How does a protein grip a surface rich in alanine and glycine, which offer little more than backbone, with oily side chains and a few charges scattered among them? That is the problem posed by this site on a nuclear transport factor 2 family protein from Actinomycetes. The binder is a nanobody. All structures and outcomes here are computed predictions, and none has been tested experimentally.

Target sequence: MAETATEDTRQCARRYFEAWTTGDTATAGAALHPDFQFSAGDMQIDGRDAFLSAGAFPRDAVVTMVAEAYEGGVAFQMYDATLDGRTARIVEQLAVKDGLIVRSTFVTDMASFLALTGR

Starting nanobody: EVQLVESGGGLVQAGGSLRLSCVASGIDSNGNWAAWYRQPPGNERDWVATILANYPYYADSVKGRFTVSRDNAKNTLYLQMNSLEPEDTATYYCWDGKNDIWGQGTLVTVSS

Numbering runs sequentially along each chain rather than following an antibody scheme. Every swap is in the binder, and each round is compared with the template, the best design so far.

## Round 1

Q: In the binder's CDR2 loop, L52 rests on target M43, while Y55 touches target D42 and M43 and hydrogen bonds to the D42 backbone. Do L to P at position 52 and Y to L at position 55 weaken the predicted hold?

A: Yes, greatly, so the template stays. No reliable bound arrangement emerges. Proline may distort the loop, and leucine cannot replace the tyrosine's hydrogen bond, but their effects cannot be separated.

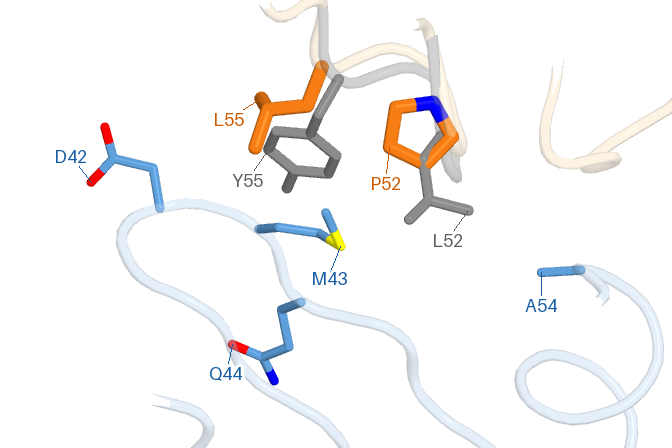
L to P at position 52 and Y to L at position 55, overlaid on the template's pose near target D42 and M43, with old side chains gray, new ones orange and target residues blue. Here and below, any dashes link polar atoms that lie close in one sampled model; the description keeps to bonds found in a majority of the models.

## Round 2

Q: Binder G97, in CDR3, only grazes target G55 and R59. Assume G to Y at position 97 is introduced. Is binding predicted to drop?

A: No, it is predicted to rise, and the swap enters the template. Y97 lies against target G55, P58 and R59 and hydrogen bonds to the backbone of F57 and R59. These contacts probably outweigh the hydrogen bonds lost by binder R45 and K98.

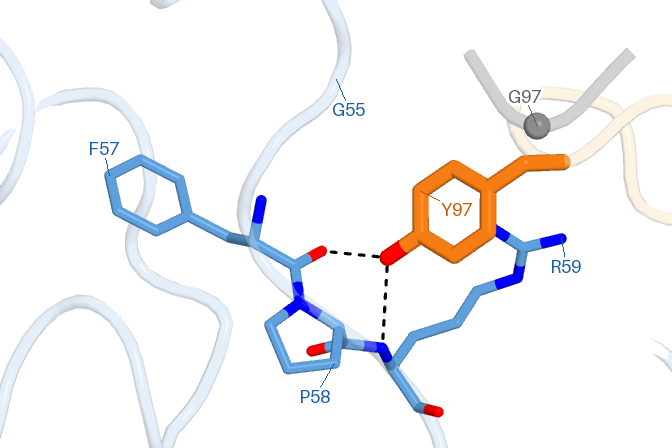
G to Y at position 97, beside target G55, F57, P58 and R59.

## Round 3

Q: Binder Y97 now meets the target loop from G55 to R59, with its own backbone bonding to R59. My budget covers only predicted improvements. Does Y to P at position 97 qualify?

A: It doesn't. Predicted binding falls sharply, with no dependable pose. Proline lacks a backbone NH and restricts the chain's shape, which may not suit this part of CDR3.

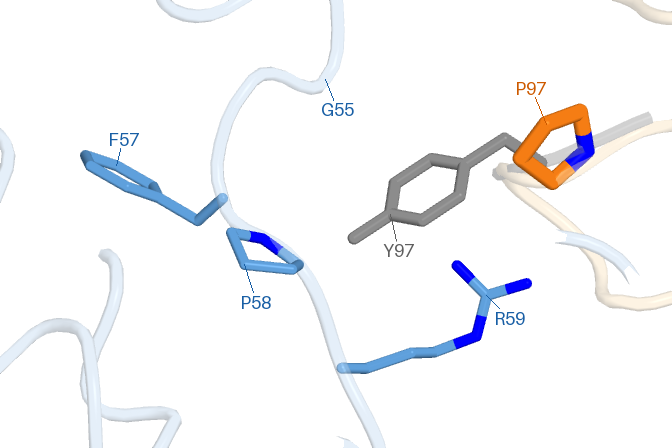
Y to P at position 97, overlaid on the template's pose near target G55 and R59.

## Round 4

Q: Binder W33, in CDR1, covers target G55, A56, L114 and T117, and Y97 sits on the loop around P58. Compare the template with a variant carrying W to K at position 33 and Y to G at position 97. Which is predicted to bind more tightly?

A: The template, by far. K33 hydrogen bonds to the backbone of target T117 and R119, G97 makes no lasting contact, and the binder shifts, pulling its W47 off target A111 and L114. Restoring glycine undoes an earlier gain, and lysine is probably a poor substitute for a broad ring.

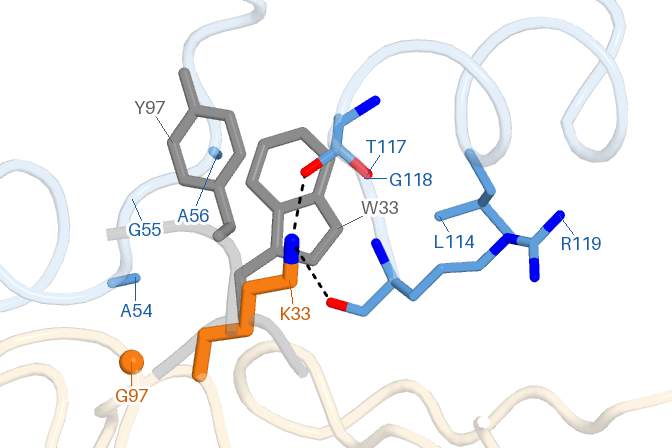
W to K at position 33 and Y to G at position 97, near target G55, L114, T117 and R119.

## Round 5

Q: Binder G31, in CDR1, just brushes target A54, while Y97 contacts target G55, F57, P58 and R59. Claim: G to R at position 31 with Y to S at position 97 improves predicted binding. Agree or disagree?

A: Disagree; it is predicted to bind much worse. R31 finds no stable partner, S97 keeps only a backbone hydrogen bond to target R59, and binder D100 loses its salt bridge to R59. Either swap could be responsible.

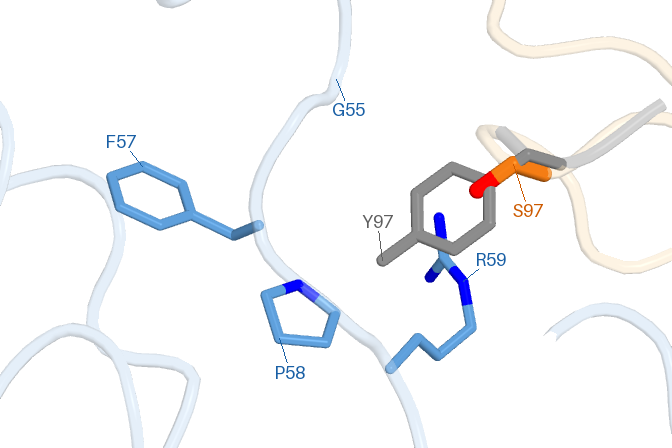
Y to S at position 97, beside target G55, F57, P58 and R59.

## Round 6

Q: Binder W95, in CDR3, leans on target T117 and G118. Following W to Q at position 95, how does predicted binding compare with the template's?

A: It is comparable, and the template keeps W95. Q95 hardly reaches either residue, but binder Y97 moves onto target T117, and binder Y37 and K98 gain hydrogen bonds to target backbone. Such adjustments may compensate for the missing ring.

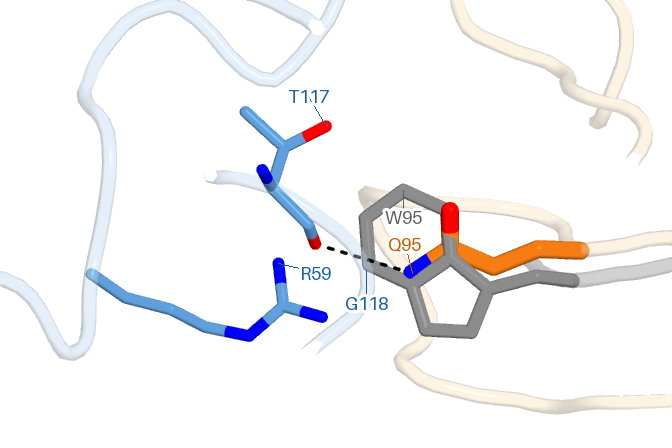
W to Q at position 95, near target T117 and G118.

## Round 7

Q: Binder N32, in CDR1, skims target S53 and A54. Binder Y55 touches target D42 and M43 and bonds to the Q44 backbone. Do N to I at position 32 and Y to K at position 55 loosen the predicted hold?

A: No, it becomes firmer, and both swaps join the template. I32 settles against target A54, while K55 keeps touching D42 and M43 and forms a salt bridge with D42. An oily side chain on alanine and a positive charge beside aspartate are both plausible contributors, though neither is tested alone.

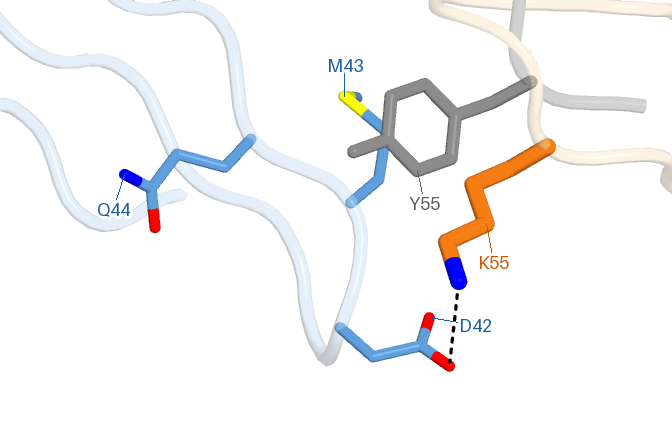
Y to K at position 55, beside target D42, M43 and Q44.

## Round 8

Q: Binder Y57, in CDR2, lies on target M110 and L114. Binder Y97 touches target G55 and R59 and bonds to the F57 backbone. Suppose we introduce Y to W at position 57 and Y to D at position 97. Is binding predicted to drop?

A: Yes, steeply. W57 keeps the same partners, and D97 gains a salt bridge with target R59 and trades the F57 hydrogen bond for one to the G55 backbone. These contacts do not explain the drop.

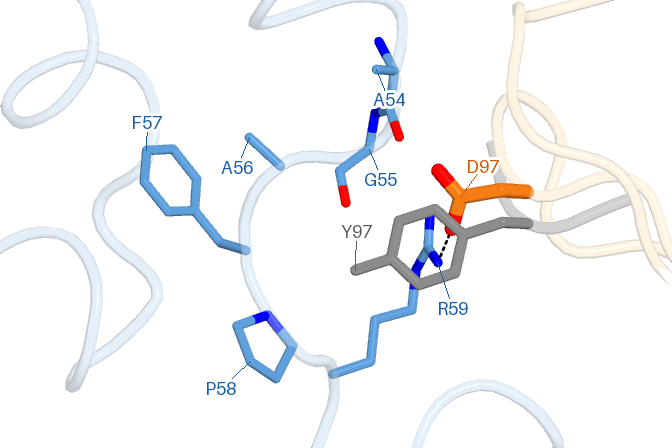
Y to D at position 97, near target G55, F57 and R59.

## Round 9

Q: Binder N30, in CDR1, hydrogen bonds to the backbone of target S53, and Y97 engages target G55, F57 and R59. If I can fund only predicted gains, does N to S at position 30 with Y to Q at position 97 qualify?

A: It doesn't; predicted binding goes down. S30 has no persistent contact, and Q97 touches only target G55. Both positions give up hydrogen bonds, but whether that causes the decline is unclear.

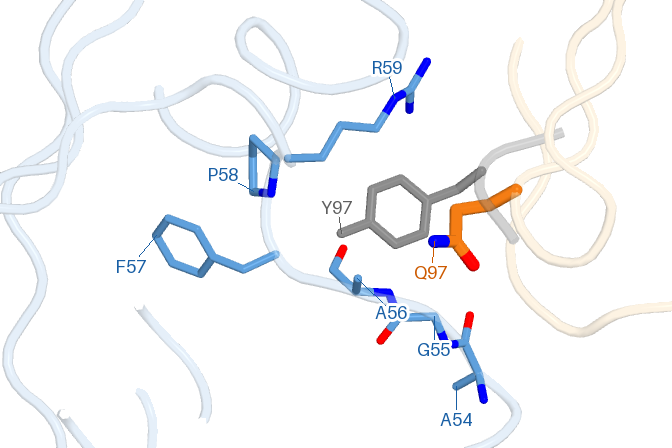
Y to Q at position 97, near target G55, F57 and R59.

## Round 10

Q: Binder W33 now rests on target F113, L114 and T117, while K98, in CDR3, is only loosely near target S53, A54 and R59. Which is predicted to bind more tightly, the template or a variant with W to N at position 33 and K to H at position 98?

A: The template, by a wide margin. The variant has no trustworthy pose. Replacing a large ring on an oily patch with a small amide is the likelier cause, although H98 may contribute.

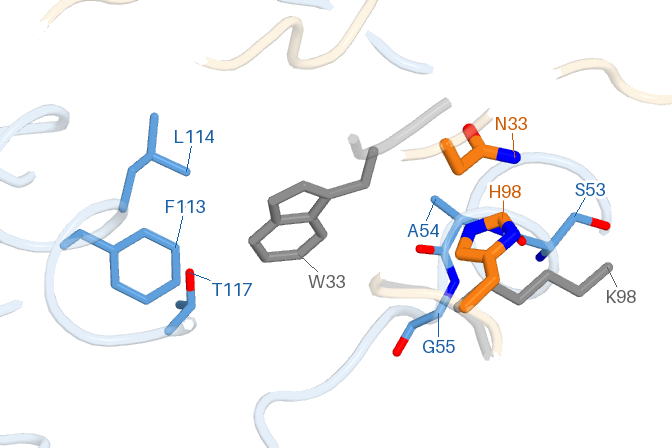
W to N at position 33 and K to H at position 98, overlaid on the template's pose near target S53, F113, L114 and T117.

## Round 11

Q: Binder I32 touches target A54, and binder A53, in CDR2, sits against target M43 and I45. Claim: I to N at position 32 with A to K at position 53 makes a better predicted binder. Agree or disagree?

A: Disagree; the prediction is far worse. N32 has no steady partner, and K53 merely grazes target Q44. Two nonpolar contacts disappear together, and a long charged side chain probably fits poorly where alanine sits.

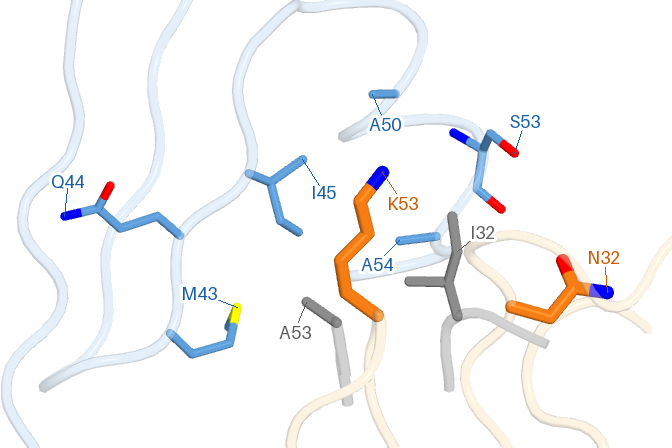
I to N at position 32 and A to K at position 53, near target M43, I45 and A54.

## Round 12

Q: Binder I32 meets target A54, and binder T50, in CDR2, meets target L114. After I to L at position 32 and T to S at position 50, how does predicted binding compare with the template's?

A: It is worse. L32 still reaches A54, but S50 scarcely touches L114, and binder W33 slips off target F113 and L114. Threonine's methyl group may support this patch, though leucine's different branching could also matter.

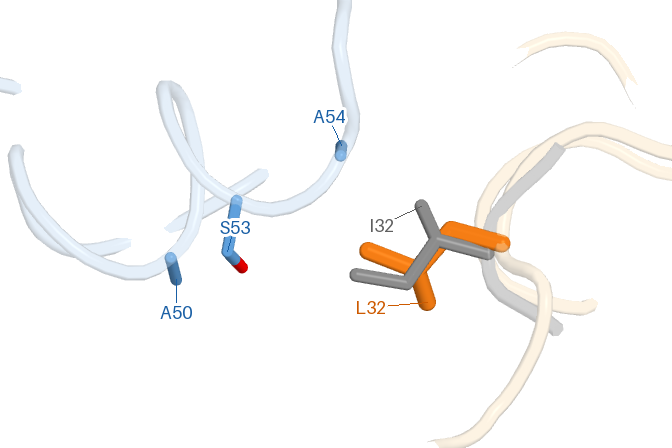
I to L at position 32, near target S53 and A54.

## Round 13

Q: Binder K55 pairs with target D42 and touches M43, while Y97 contacts target G55, F57 and R59. Do K to R at position 55 and Y to W at position 97 reduce the predicted hold?

A: Yes, severely. R55 preserves the salt bridge, and W97 spreads over target G55, A56, P58 and T117. Binder D100, however, ends up close to target D60. Repulsion between these negative charges might be a factor, but the contacts give no firm explanation.

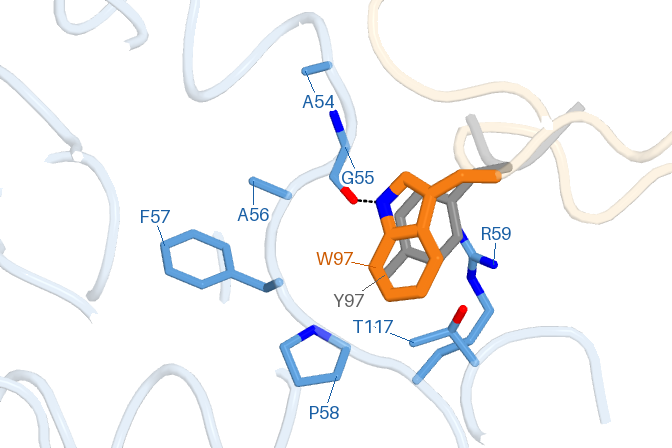
Y to W at position 97, among target G55, A56, P58 and T117.

## Round 14

Q: Binder Y57 covers target M110 and L114. Assume Y to R at position 57 is introduced. Is binding predicted to drop?

A: Yes, a long way, and no convincing complex forms. This swap comes alone, so the loss belongs to it. Methionine and leucine offer nothing to balance a charge, which probably makes arginine a poor partner.

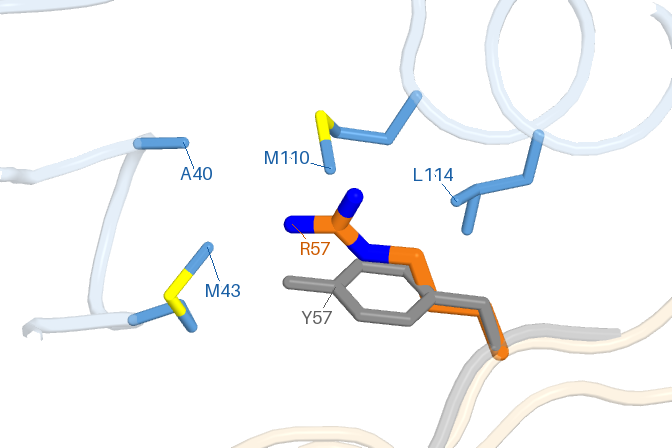
Y to R at position 57, overlaid on the template's pose near target M110 and L114.

## Round 15

Q: Binder G31 has no regular contact, and Y97 meets target G55, F57 and R59. With a budget only for predicted improvements, does G to S at position 31 with Y to A at position 97 qualify?

A: It qualifies; predicted binding goes up, and both swaps enter the template. S31 has no regular contact either, and A97 only brushes target A54 and G55, so direct contacts do not explain the gain. Elsewhere, binder I32 reaches target I45, W33 trades target F113 for G55, and Y37 bonds to the backbone of target T117 instead of L114. The binder may simply seat better.

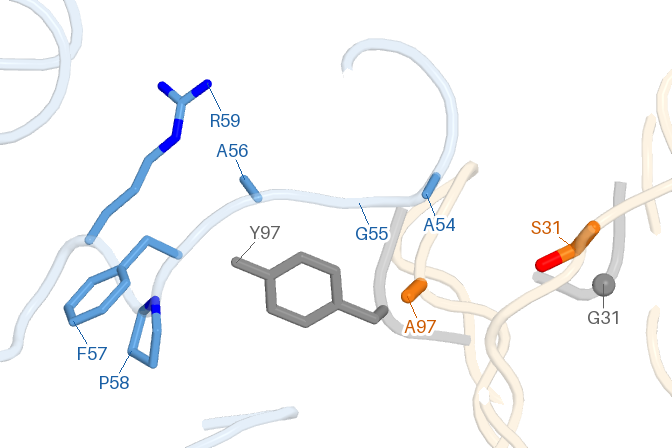
G to S at position 31 and Y to A at position 97, with target A54, G55 and R59.

## Round 16

Q: Binder L52 touches target M43. Compare W to the existing leucine by making the swap L to W at position 52. Which is predicted to bind more tightly, variant or template?

A: The template, by a large margin. W52 reaches target F38, A40, M43, F106, M110, F113 and L114, but the binder shifts and its Y37 loses the hydrogen bonds to the backbone of target T117 and G118. Accommodating the big ring probably costs more than its contacts return.

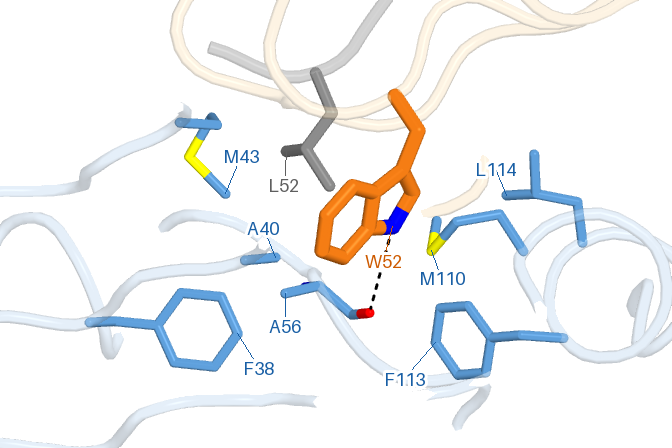
L to W at position 52, among target F38, M43, M110, F113 and L114.

## What the predictions favor

The best design is the variant from round 15, which differs from the start in carrying S31, I32, K55 and A97. Its modelled interface is confident, and it is predicted to bind far better than the starting nanobody.

Final sequence: EVQLVESGGGLVQAGGSLRLSCVASGIDSNSIWAAWYRQPPGNERDWVATILANKPYYADSVKGRFTVSRDNAKNTLYLQMNSLEPEDTATYYCWDAKNDIWGQGTLVTVSS

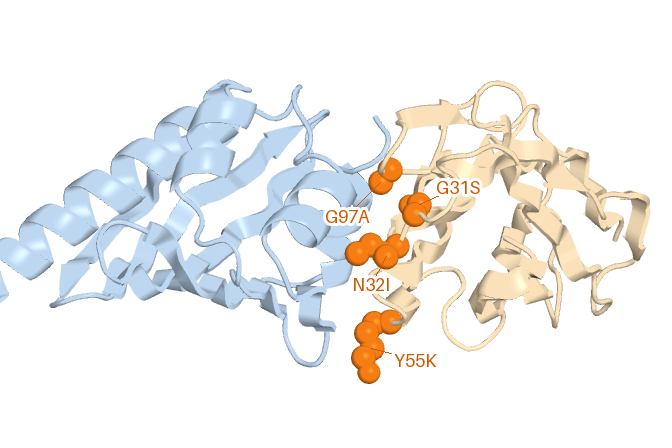
The final complex, with the target pale blue, the binder pale orange and side chains that differ from the start as orange spheres.

The predictions favor nonpolar cover for the target helix around L114, supplied by binder W33, T50 and Y57 and by framework W47. Next to it, framework Y37 hydrogen bonds to the backbone of target T117 and G118. W47 and Y37 are never swapped, so their importance is inferred from contacts, while nearby W95 can give way to glutamine with little predicted change.

Around target M43, I45 and A54, the favored design uses aliphatic side chains of modest size: binder I32, L52 and A53. Its charges meet opposite ones, binder K55 with target D42 and binder D46 with target R86. Position 97 follows no simple size rule: tyrosine improves on glycine, yet alanine, alongside S31, does better still.

The predictions argue against arginine at binder position 57, tryptophan at 52 and proline at 97, each tested alone. Paired swaps also caution against polar replacements for W33 and lysine at 53. Extra contacts are no guarantee of better predicted binding, especially when they displace the rest of the binder.